# Mutating a minibinder against a Sphingomonas DUF6932 family protein

An arginine projects from a helix at the binding site of the target, a DUF6932 family protein from Sphingomonas. Another arginine lies a turn away, and much of the remaining site is aliphatic or aromatic. All structures and binding effects described here were computed, not measured, and may be mistaken.

Target sequence: MAIPDWNEFGLLPEGIHDSDFGEIAERLAFNDHRASLVRGLERALDWLSTMPPIKGLIVDGSFVTDKELPSDIDAVAMIGNLTERNQREWVRAWQPRHQELKEQHRVDLYPTVENRGNNFAAYFQYLRPEEALDRGAPLGVLKGLLRITI

Starting binder, a helical protein of 68 residues: SEEERELLKALILLGLKQVEKAGDKEGIEIVRDLIEKEDYKGAMLVAMIYTDEAREEVMEYFKRERFQ

Computed backbone of the complex, before any changes:
């Protein structure tokens, strides 16, 4: 699978697109600043590899748009496949690492679980109205997200 | 606005009350710490792990904020 081209508004097309680190590094590290962010994402993935396997990591925020200088990479670890006990253990291990990932690697990572009966990721696809106006997009436009399968 | 931020905080605290009803002291502390740091996205996402009721409240809040 491949990361789709930007649409006319500089966003990924609506939906969650499966990807991997190599595709993200090839496509989204298109300047030195973004290459630095991608190295931080690699550190976060290294850490995730020491944790119990999870359903996936959703990558969202301006990093997954054509924005030249996103501040960080926003990520959500989907841990709903774990038992409730293992979810608590996962959160406990994440707590001391959260600030390190954010400050040293510019990856703002949170764990969560799916909401019952709802498409959880749909809520992260909404573009803020001011950003939609800045891009010349209609209000309510949806942006695509990426998922790294772990 | 400041009034909207106070409403958001109130809705997150209602979610925290649901985590408190579940009796998970660790979850309560984590979510409160995130709220104190004004990390409302993180507070909402983590609260969803600890209670079904918080999941519903968080999702309704995300819907409202995105449309307002």
């Amino acid at each position: 699978m491949a990361i789709p081209d930007w649409n006319e508004f500089g966003l990924l097309p609506e939906g969650i697109h499966d990807s991997d680190f190599g595709e993200i590094a090839e496509r989204l590290a298109f300047n030195d600043h973004r290459a630095s962010l991608v190295r931080g994402l690699e550190r976060a993935l290294d850490w995730l590899s020491t944790m119990p396997p999870i359903k996936g990591l959703i990558v969202d925020g301006s990093f997954v748009t054509d924005k030249e200088l996103p501040s960080d990479i926003d990520a959500v670890a989907m841990i709903g496949n774990l038992t409730e006990r293992n979810q608590r253990e996962w959160v406990r291990a994440w707590q001391p690492r959260h600030q390190e990932l954010k400050e040293q690697h510019r990856v703002d990572l949170y764990p969560t679980v799916e909401n019952r009966g709802n498409n959880f990721a749909a809520y992260f696809q909404y573009l803020r109205p001011e950003e939609a106006l800045d891009r010349g997009a209609p209000l309510g436009v949806l942006k695509g997200l990426l998922r790294i399968t772990i | 606005s400041e009034e909207e931020r106070e409403l958001l905080k109130a809705l997150i605290l209602l979610g925290l009350k649901q985590v408190e009803k579940a009796g998970d002291k660790e979850g309560i502390e984590i979510v409160r710490d995130l709220i104190e740091k004004e990390d409302y996205k993180g507070a909402m996402l983590v609260a969803m792990i600890y209670t079904d009721e918080a999941r519903e409240e968080v999702m309704e809040y995300f819907k409202r904020e995105r449309f307002q």

At the start, binder D24 and E26 formed salt bridges with target R88 and R92, respectively. Binder helix 3 laid L45, V46, M48 and I49 against a surface including target V91, Y110, P111 and F120, while helix 4 reached target Y123 and Y126. Each trial mutated the best design so far, called the reference, and was compared with it.

1. Variant V58I had higher predicted affinity for the target than the reference. Neither valine nor isoleucine at this position in binder helix 4 kept a steady hold on the target, so the contacts did not explain the gain. The extra methyl group may have improved packing within the binder. V58I was carried forward.

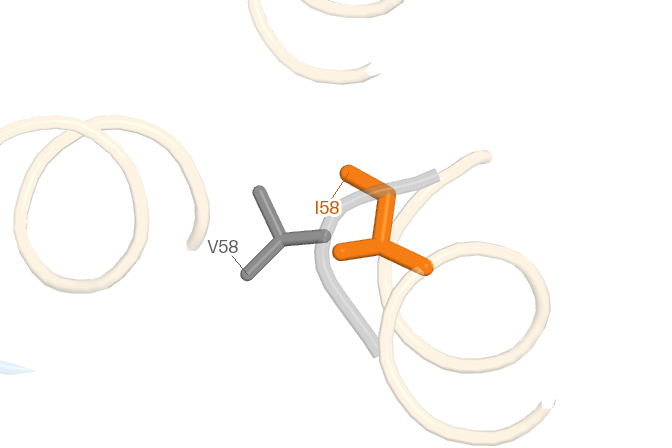
V58I, with no target residue near enough to draw; close-ups show the old side chain in gray, the new in orange and target residues in blue. In every panel, a dashed line is a polar contact in that particular model; the text counts only contacts that most of the models share.

2. E26Y was evaluated for its effect on binding, and the prediction was unfavorable. The glutamate, in binder helix 2, had formed a salt bridge with target R92. Tyrosine instead rested against R92 and hydrogen-bonded to target Q95, while binder E56 paired with target R116. These additions apparently could not replace the original charge pair, and E26 was retained.

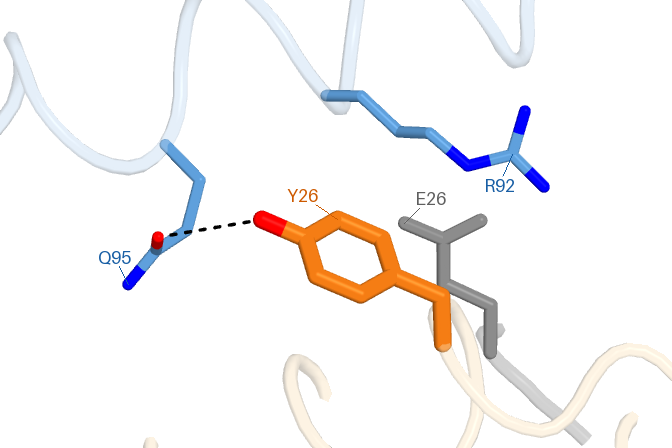
E26Y with target R92 and Q95.

3. For E26Q, the prediction in short was worse binding. Glutamine, similar in size to glutamate but uncharged, gave up the bridge to target R92 and lay against target R88, hydrogen-bonding to its backbone. Together with the tyrosine result, this suggested that the negative charge mattered. The reference stood.

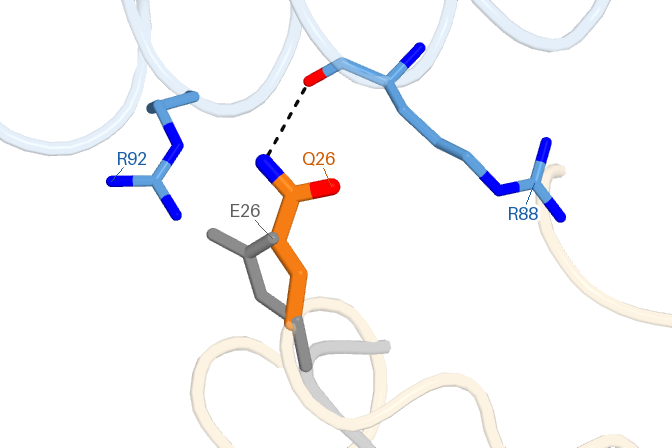
E26Q with target R88 and R92.

4. With E36K+T51N in place, the binder was predicted to bind far better. Neither position, in helix 2 and a loop respectively, steadily touched the target before or after. Elsewhere, binder E4 gained a salt bridge to target R128, E26 added one to target R88, and L34 met target W94, while binder L45 lost target T112 and F124. The benefit was presumably indirect and could not be assigned to either mutation alone. Both were carried forward.

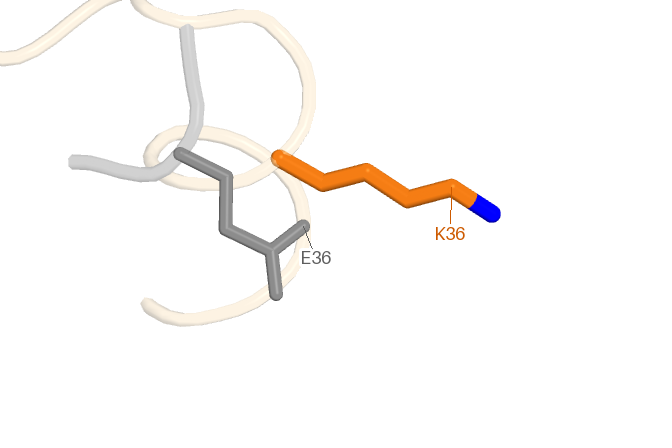
E36K, with no target residue close enough to show.

5. Variant E4Q+K41E had lower predicted affinity than the reference. In binder helix 1, Q4 only grazed target R128, where E4 had made a salt bridge. In helix 3, E41 kept the lysine's packing against target Y110 but not F124. Binder F67 also lost target Y123. Either mutation could have been responsible, and neither was kept.

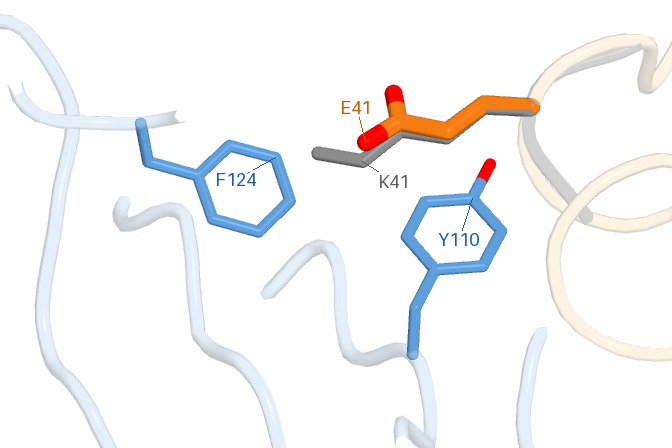
K41E with target Y110 and F124.

6. Evaluation of A10P gave a neutral prediction for binding. This helix 1 position had no lasting target contact in either form. Proline tends to distort helices, and binder E4 and L34 did lose target R128 and W94, respectively, but without evident cost. The reference was unchanged.

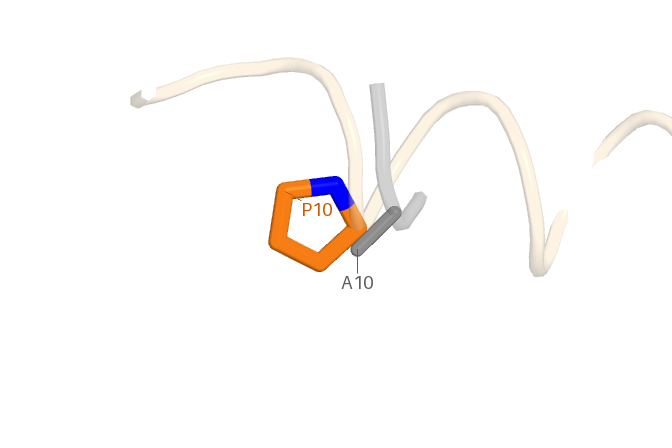
A10P, with no target residue within drawing range.

7. In brief, E20I was expected to leave binding about the same. Neither side chain engaged the target from this position in helix 1. A hydrogen bond appeared between binder E56 and target N115, but brought no clear benefit, and the mutation was set aside.

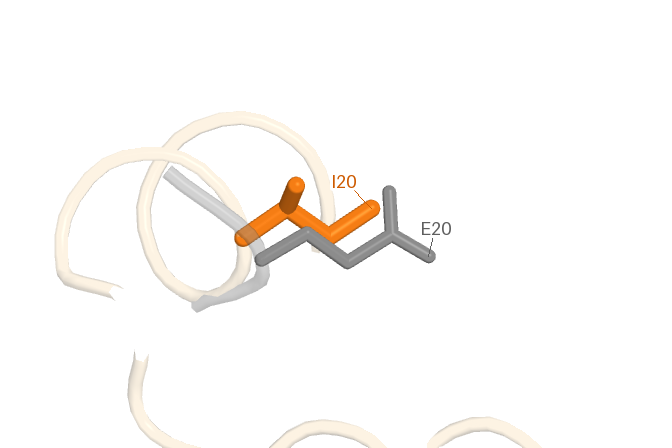
E20I, with no target residue near enough to include.

8. With K25E in place, the modelled binder bound about as well as the reference. The charge reversal lay in helix 2, directly between binder D24 and E26, yet neither lysine nor glutamate made a stable target contact. Being next to interface residues in sequence was apparently not enough to make another acid useful. K25 stayed.

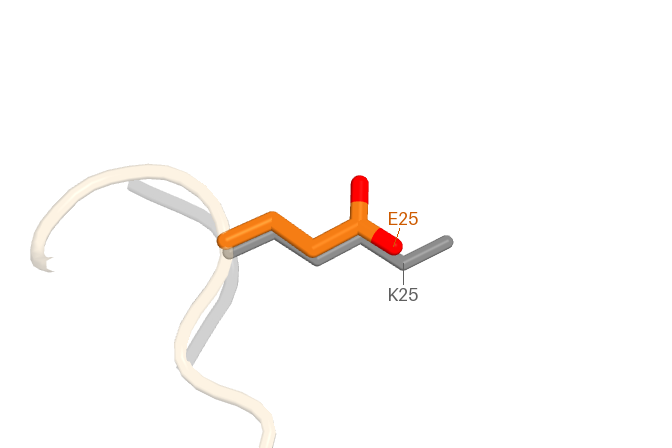
K25E, with no target residue close enough to draw.

9. Variant E53R was similar to the reference in predicted affinity. This reversal, in helix 4, ran from negative to positive, and again neither side chain had a persistent partner on the target. It was not adopted.

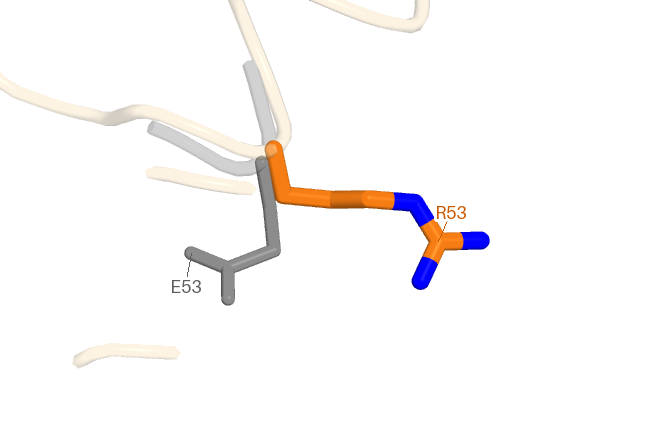
E53R, with no target residue near enough to show.

10. When E4P was evaluated, its computed effect on binding was neutral. Proline removed the salt bridge from binder helix 1 to target R128 and supplied no replacement. That bridge therefore seemed dispensable, which cast suspicion on K41E in trial 5, although that mutation had not been tested alone. E4 remained in the reference.

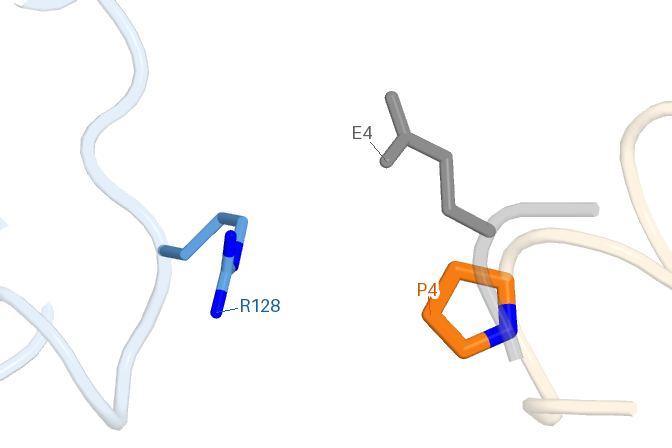
E4P with target R128.

11. The short answer for E26F+L34Y was far worse predicted binding. Both positions lay in helix 2. F26 still packed against target R92 but lost the salt bridges to R88 and R92. Y34 kept the leucine's contact with target W94, extended to Q95 and H98, and hydrogen-bonded to H98. Among other changes, binder D33 gained a hydrogen bond to target Q95 and binder E4 lost target R128. Removal of the charge at position 26 was a likely contributor, given trials 2 and 3, but the share of L34Y was unknown. Both were discarded.

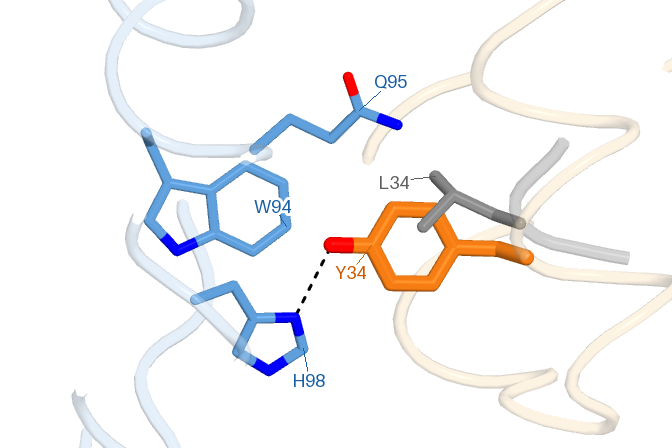
L34Y with target W94, Q95 and H98.

12. With D24T in place, the binder was expected to bind far worse. The aspartate, in the loop between helices 1 and 2, had formed a salt bridge with target R88, which threonine scarcely reached. Binder E26 also lost its bridge to R88 and its packing against target R92, and binder L34 left target W94. D24 may thus have held the arginine where E26 could share it. The aspartate was retained.

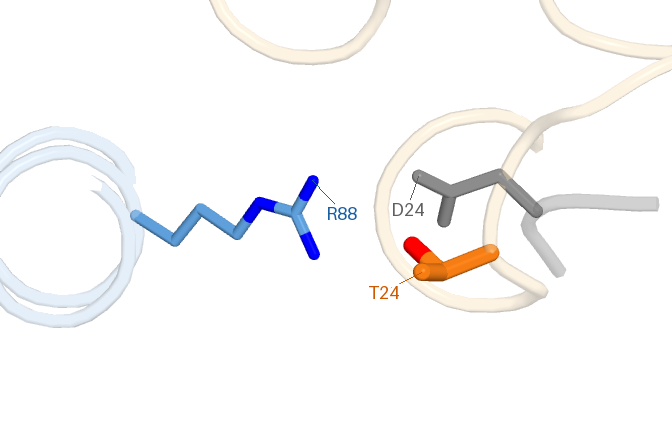
D24T with target R88.

13. Variant D33G+K63L roughly matched the reference in computed affinity. In helix 2, glycine removed a glancing contact with target Q95. In helix 4, leucine abandoned the lysine's packing against target Y123 and only brushed N118. Elsewhere, binder I49 and M59 gained target I79 and N118, and binder D52 escaped the like charge of target E84, while binder E4 and L34 lost their partners. Gains and losses may have balanced, and the reference stood.

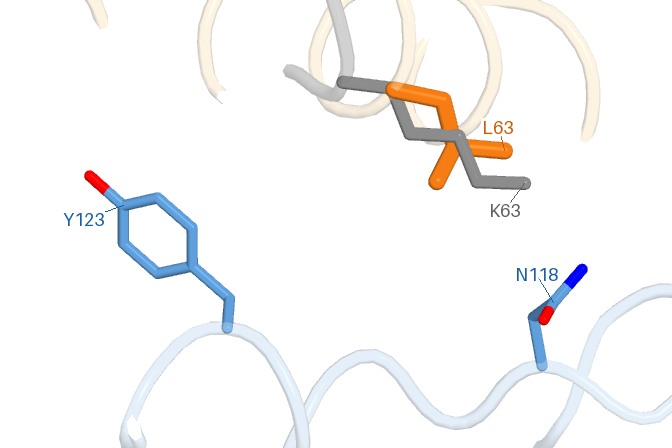
K63L with target N118 and Y123.

14. D24Q was assessed for binding, and the prediction was unfavorable. Glutamine made only faint contact with target R88 in place of the salt bridge, and binder E26 again lost its own bridge to that arginine. Some helix 4 contacts also rearranged. As with threonine, a neutral polar side chain seemed a poor substitute for the carboxylate, and D24 stayed.

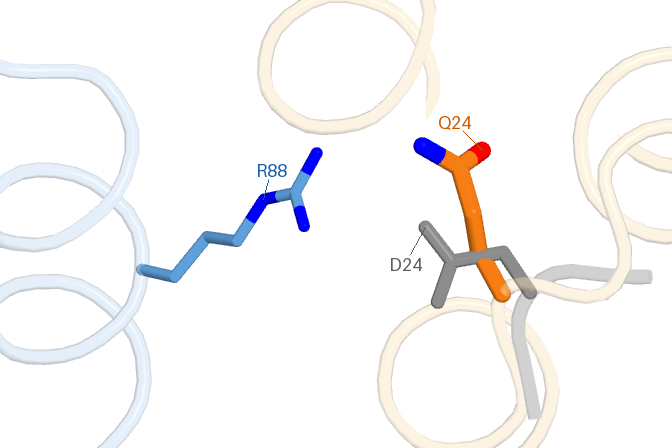
D24Q with target R88.

15. For V19L, the prediction in brief was better binding. Neither residue made sustained contact with the target from helix 1, but binder I49 gained packing against target I79. The larger leucine may have adjusted the binder's core and, through it, the seating of helix 3. V19L was carried forward.

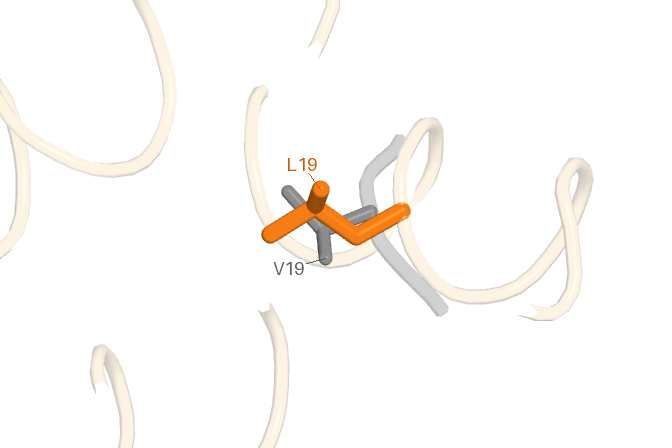
V19L, with no target residue close enough to include.

16. With D24W+K41I in place, the binder was predicted to bind far worse. Tryptophan replaced the loop's salt bridge with packing against target R88 and V91, while isoleucine in helix 3 kept target Y110 but lost F124. The binder shifted on the target. Despite some new contacts, binder E26 lost its bridge to R88, and binder I49 left target I79 and V91. The result fitted a need for an acid at position 24, although K41I may have contributed. Neither mutation was kept.

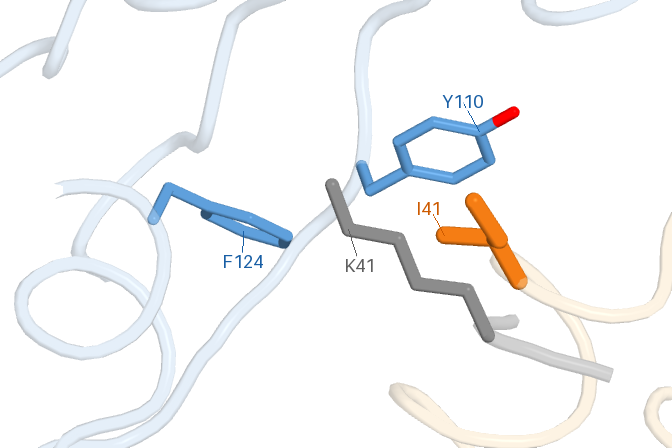
K41I with target Y110 and F124.

The best design overall came from trial 15 and carried V19L+E36K+T51N+V58I. It was predicted to bind far better than the starting binder, and its interface was modelled with confidence.

Final sequence: SEEERELLKALILLGLKQLEKAGDKEGIEIVRDLIKKEDYKGAMLVAMIYNDEAREEIMEYFKRERFQ

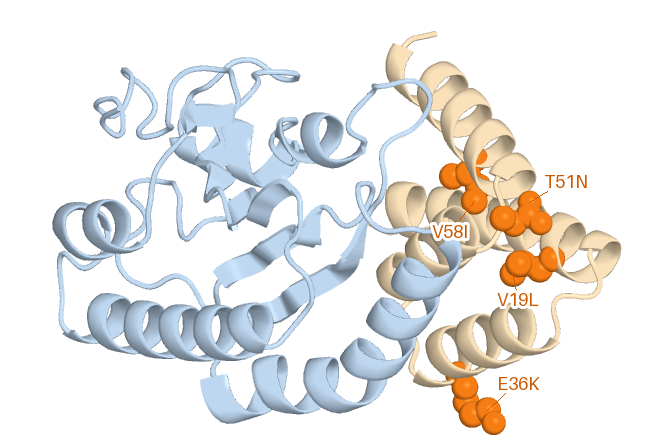
The final complex, with the target in pale blue, the binder in pale orange and the side chains that differ from the start as orange spheres.

The predictions favored acidic side chains at binder positions 24 and 26, with D24 paired to target R88 and E26 to R88 and R92. Beside them lay a largely hydrophobic face: binder M44, L45, V46, M48, I49 and Y50 covered target I79, V91, Y110, P111, V113 and F120, while binder M59, F62 and F67 met the target aromatics F120, Y123 and Y126. Binder R55 and E56 added polar contacts to the target loop bearing N115 and R116. These hydrophobic and polar positions were never mutated, so their preferences rested on the modelled structure alone. Lysine at binder position 41, lying against target Y110 and F124, also seemed worth keeping, although it was only replaced alongside other mutations.

The predictions argued chiefly against exchanging D24 or E26 for neutral or aromatic residues, even when new contacts resulted. They favored preserving those acids and the hydrophobic face while adjusting the supporting positions, since every predicted gain came from residues with no steady target contact of their own.